# Minibinder edits against a CENP-V/GFA domain

A tryptophan on a target strand, touched by several binder helices at the outset, was the most distinctive residue of this site on a CENP-V/GFA domain-containing protein from Oceanospirillales. Nothing was tested at the bench: the structures and all effects on binding were a model's predictions.

Target sequence: MTLTCTCHCGNVEITLPQLPETAVSCNCSICRRLGTWWTKYEKADVSIVFNQQPSVGYIWGDRCIEFQHCPICACVTHYTGTSNYPSTQVAINVRLLSLSEQQNIHIRHFDGADSWTFLDE

Starting minibinder, 93 residues: NEEEERRRRLERLMRILRRAPARHSNKLEALKKVMREYKDEIRSLSLDELRELVDRVFEPVDAMFFGGAGIVKEELQKVVDTGDWSYFDEYIQ

Each mutant was built from the best design so far, called the reference, and compared with it. Edits came in pairs, so explanations involving either one alone are inferences.

## The loop before helix 2

N26E and K27D made two binder residues acidic. N26 had rested against target D62, and K27 had shared a backbone hydrogen bond with it. The mutant scored far below the reference, and the model could not place it reliably. Repulsion from target D62 was a plausible cause.

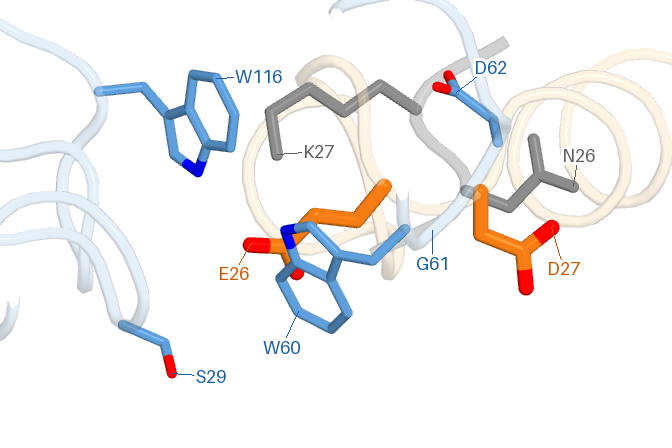
Binder edits N26E and K27D, old side chains gray and new ones orange, with target W60, D62 and W116 in blue. Dashes in these pictures mark polar contacts in a single prediction; some don't hold up in repeat predictions, and the text doesn't count them.

## Helix 3 and its flanking contacts

M64E and F66P replaced two hydrophobic binder residues. M64 had lain against target V24, C26 and W38, with a backbone hydrogen bond to Y79, while F66 had nestled among target residues including I65, Y79 and Y85. By the model, binding became far less likely. No dependable pose emerged, perhaps because a charge entered a greasy patch just as an aromatic ring was lost.

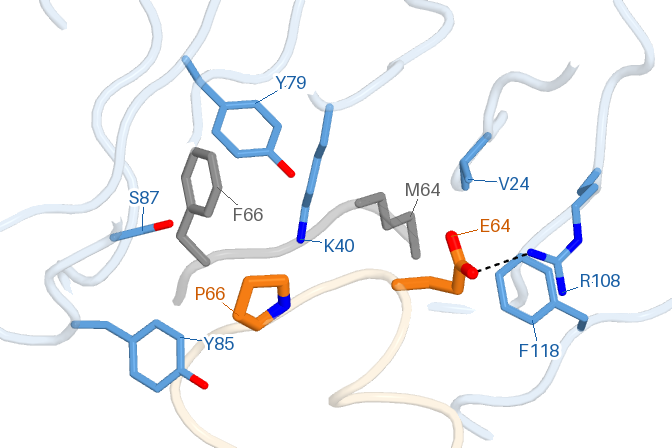
M64E and F66P, with target V24, K40, Y79 and Y85.

A22R and P60W enlarged binder A22, which had touched target D114 and W116, and binder P60, which had met target F110 and W116. This pair fell far below the reference. Its placement was uncertain, and crowding around target W116 may have been responsible.

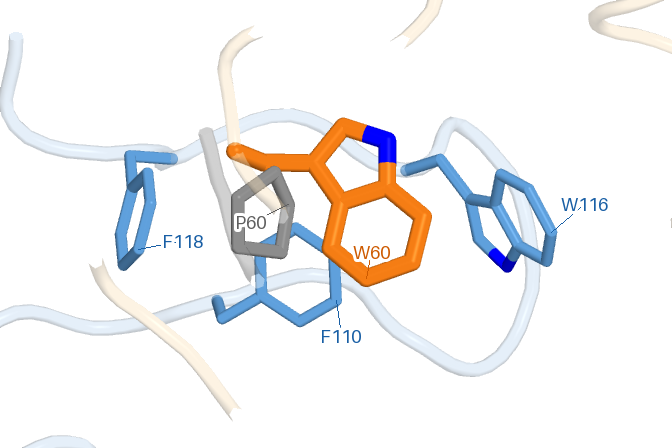
P60W, with target F110, W116 and F118.

F58V and F65A removed two binder rings. F58 had only grazed target W116, whereas F65 had leaned on target C26 and F110. The model rated the mutant far less likely to bind and found no convincing arrangement for it. Lost hydrophobic contact or weaker support for the binder's fold could have explained this.

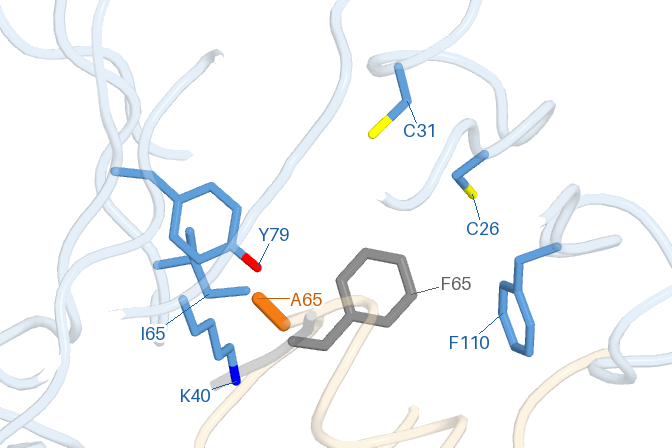
F65A, with target C26, Y79 and F110.

P21A changed a helix 1 proline lying against target W116, and A63I enlarged an alanine that scarcely reached target V24, K40, R108 and F118. The mutant scored above the reference, and both edits were carried forward. Binder A21 still touched target W116, and I63 reached target F118. Target W116 also gained contact with binder K27 and a backbone hydrogen bond with V57, while losing binder A69. Isoleucine probably filled spare room, and alanine may have suited the helix better than proline.

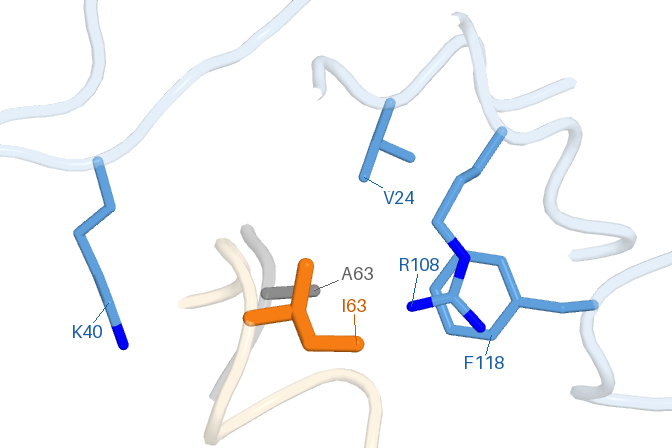
A63I, with target V24, K40, R108 and F118.

M64A and E74D shortened two binder side chains. M64 had contacted target V24, W38 and Y79, and E74, in helix 4, had hydrogen-bonded to target Y85. Binding was more likely, by the model, making this the new reference. A64 retained target V24 and W38 and the backbone bond to Y79, while D74 had no lasting partner. Binder R18 gained a hydrogen bond to the target W116 backbone, and P60 and I63 reached target F118 and T22, respectively, although binder K27 and D62 lost backbone bonds. The smaller residue at 64 may have let helix 3 settle closer.

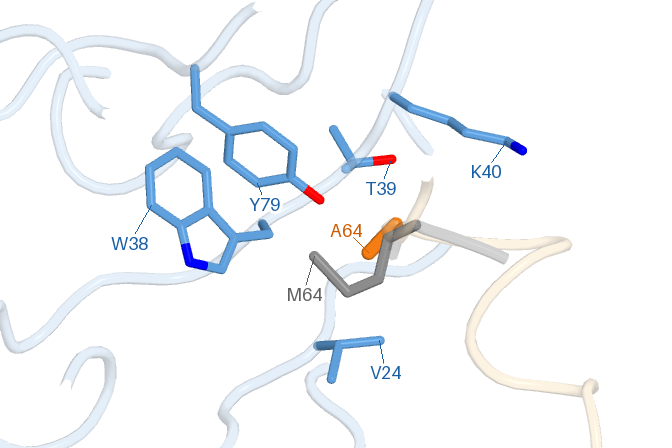
M64A, with target V24, W38 and Y79.

L28D and P60W altered a helix 2 leucine touching target Y85 and the proline facing target F110, W116 and F118. The result scored below the reference. D28 let go of the target, and the new tryptophan reached target V24, C26, W38 and F110. Binder V57 lost its backbone bond to target W116, and binder R23 its salt bridge with target D114, suggesting that the ring fitted at its neighbours' expense.

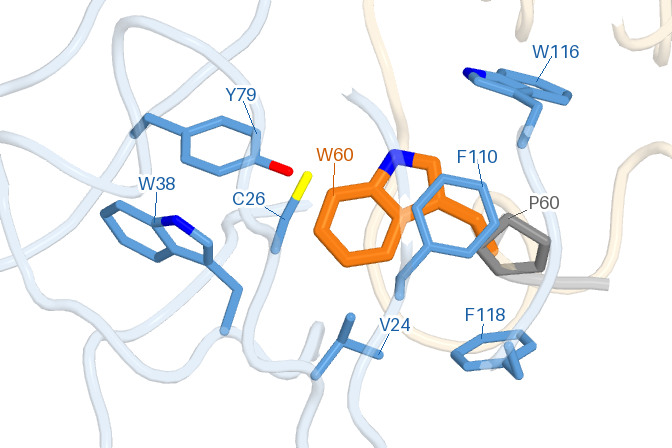
P60W, with target V24, C26, W38 and F110.

## Helix 1 beside target D114

A22N and G67N put asparagines where binder A22 had met target D114 and W116, and where G67 had brushed target C64 and I65. The mutant was far less likely to bind, by the model, and had no trustworthy pose. Position 22 may have been cramped, or the loop may have needed glycine's flexibility.

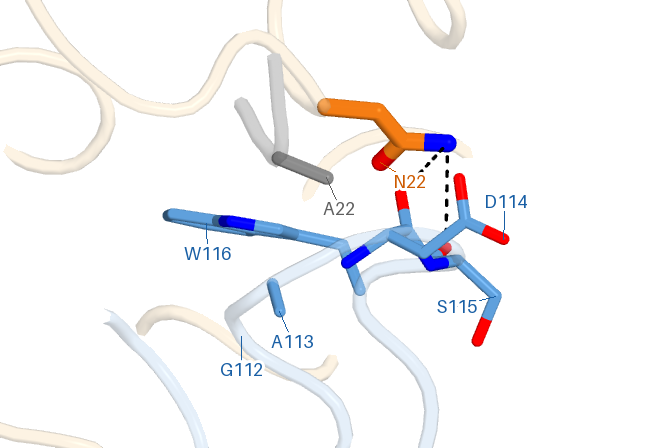
A22N, with target A113, D114 and W116.

A22Q lengthened that same alanine beside target D114 and W116, while E59D shortened a glutamate that had formed a salt bridge with target R108 and touched F118. Together they scored far below the reference. The model could not settle on a complex; possibly glutamine was too bulky, or aspartate too short to reach the arginine.

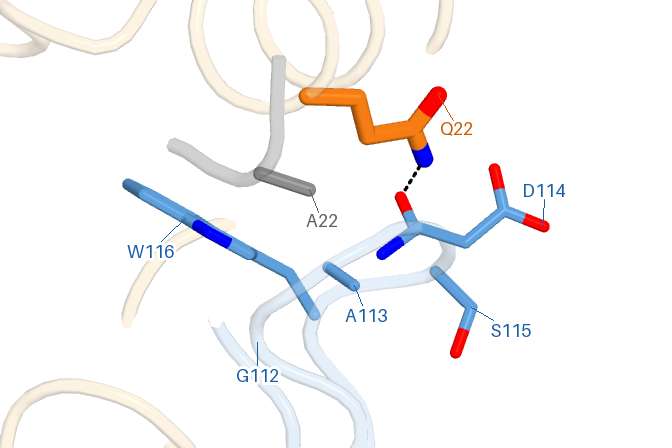
A22Q, with target D114, S115 and W116.

A22W and E59W placed tryptophans at the same positions, previously facing target D114 and W116, and R108 and F118. Predicted binding became far less likely, again without a reliable pose. Added bulk and the loss of a charge pair were both reasonable suspects.

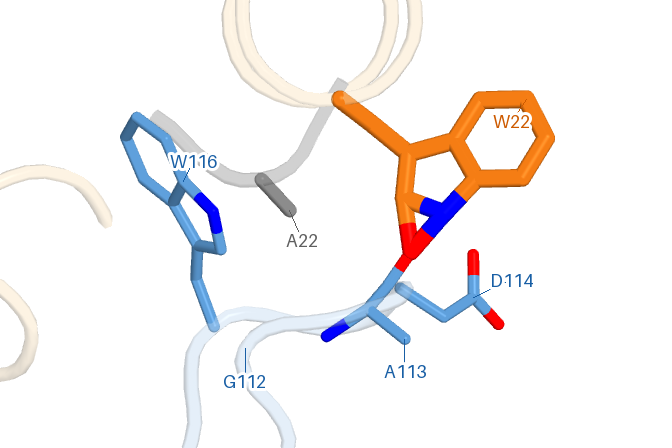
A22W, with target G112, D114 and W116.

## Helices 1 and 3 along the target strands

V34A trimmed a helix 2 valine with no stable target contact, and P60A replaced the proline against target F110, W116 and F118. This mutant scored above the reference and took its place. A60 kept target F110 and F118, and A34 stayed out of the interface. The contacts did not explain the gain, though alanine may have made helix 3 more regular.

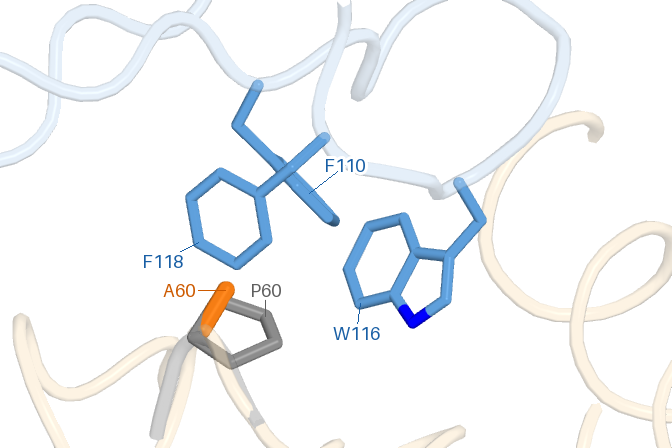
P60A, with target F110, W116 and F118.

A64P and F65S changed neighbours that both had backbone hydrogen bonds to target Y79. A64 had touched target V24 and W38, and F65 by now lay among target K40, I65, Y79, G81, Y85 and S87. The pair scored far below the reference. P64 met target C31, W38, F67 and Y79, S65 touched only target C28, and both backbone bonds disappeared. Proline lacks an amide hydrogen and serine cannot fill a ring's space, so both probably contributed.

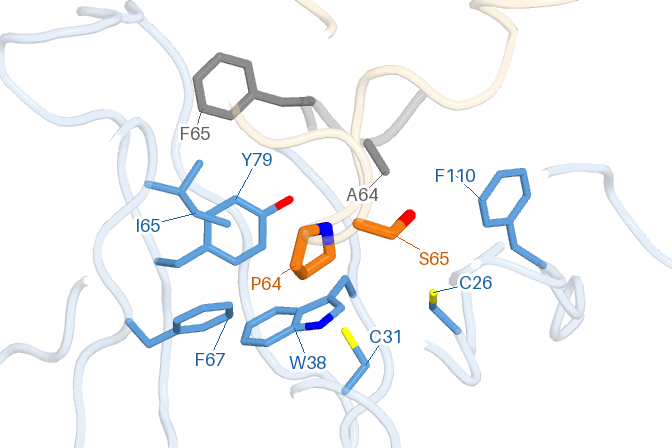
A64P and F65S, the old binder laid onto the new pose, with target C31, W38, F67 and Y79.

I63A accompanied A64P in another mutant. Binder I63 had contacted target T22 and V24 and bonded backbone to backbone with K40, beside A64's hold on target V24, W38 and Y79. The model judged binding less likely. A63 only skimmed the target, and P64 kept target V24 and W38 without the Y79 bond. Poorer filling and lost backbone pairing were likely causes.

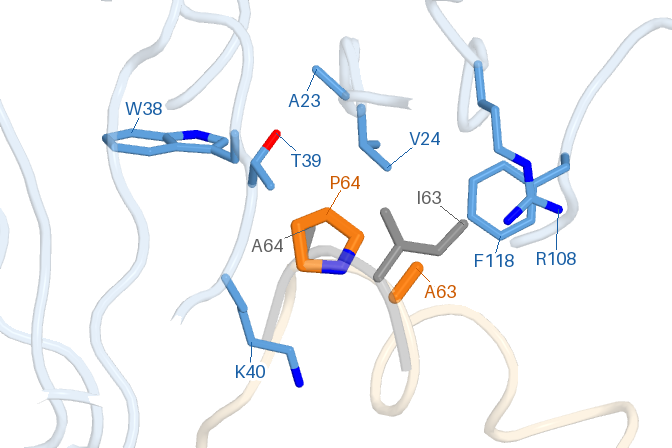
I63A and A64P, with target V24, W38 and K40.

R18Y and A60F introduced aromatic rings. Binder R18 had lain along target W116 and T117, hydrogen-bonding to the W116 backbone, and A60 had touched target F110 and F118. The mutant landed far below the reference. Y18 kept both neighbours but lost the hydrogen bond, and F60 traded target F118 for V24. The missing bond may have mattered, as may bulk at 60, consistent with both P60W mutants.

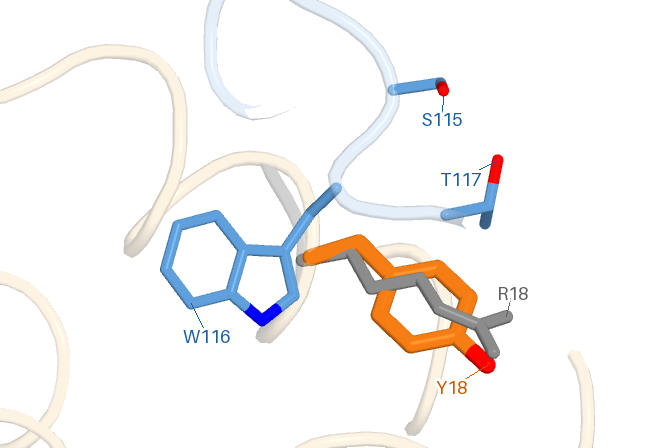
R18Y, with target S115, W116 and T117.

R18G removed the side chain holding target W116 and T117, and A64L enlarged the alanine against target V24 and W38. By the model, this design was far less likely to bind. The binder shifted: G18 made only glancing contact, L64 moved to target F110 and W116, and binder A22 and S25 lost packing contacts. Losing the arginine anchor while adding bulk at 64 could have unseated it.

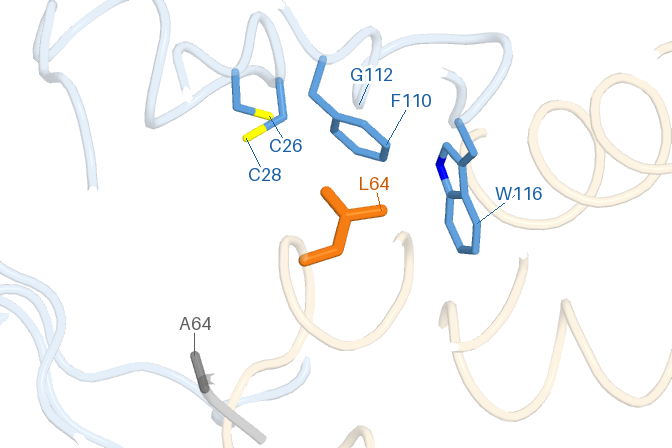
A64L, the old binder laid onto the new pose, with target C26, F110 and W116.

A22R replaced the alanine beside target D114 and W116, and Y38H changed a helix 2 residue with no persistent target contact. The mutant scored below the reference. R22 formed a salt bridge with target D114 and hydrogen-bonded to its backbone, but left W116. Binder H24 gained target S29 and W60, while binder S25 and N26 stopped resting on target W60 and D62. The new charge pair apparently did not repay that rearrangement, though Y38H may also have affected the fold.

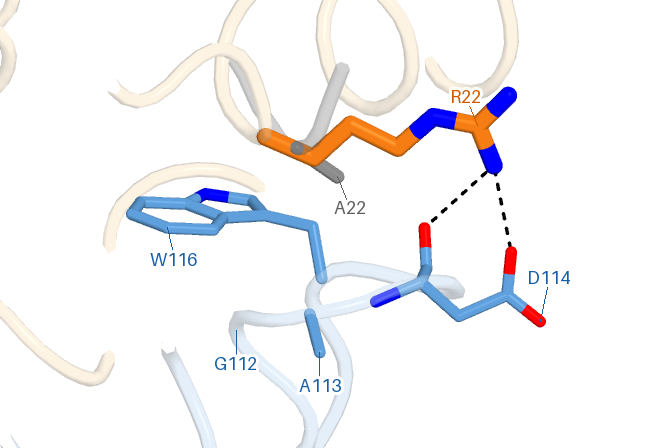
A22R, with target A113, D114 and W116.

## The whole interface

The best design carried P21A, V34A, P60A, A63I, M64A and E74D. It scored far above the start, with a confidently predicted interface.

Final sequence: NEEEERRRRLERLMRILRRAAARHSNKLEALKKAMREYKDEIRSLSLDELRELVDRVFEAVDIAFFGGAGIVKDELQKVVDTGDWSYFDEYIQ

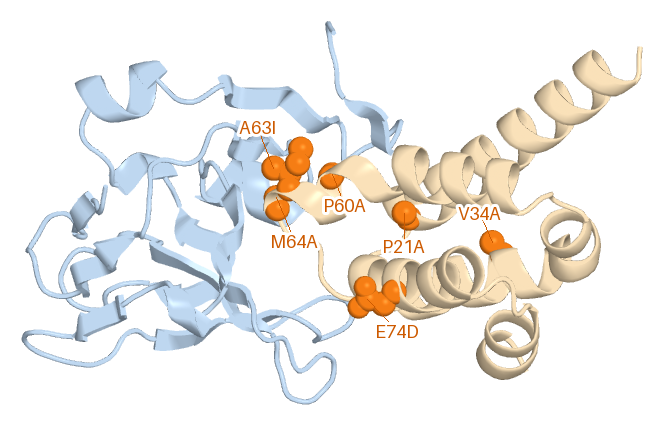
The final complex, target pale blue and binder pale orange, with side chains that differ from the start as orange spheres.

The predictions favored surrounding target W116 with a hydrogen-bonding arginine at binder position 18 and alanines at 21 and 22. On helix 3, they favored glutamate at 59 opposite target R108, alanines at 60 and 64, and a larger hydrophobic residue at 63, with backbone bonds to target K40 and Y79 intact. In the following loop, the best design kept aromatic F65 against target Y79 and Y85, and F66 against target C26. Within the limits of paired edits, the model argued against acids near target D62, bulk at binder 22 or 60, proline, charge or long side chains at 64, and removal of the loop's rings.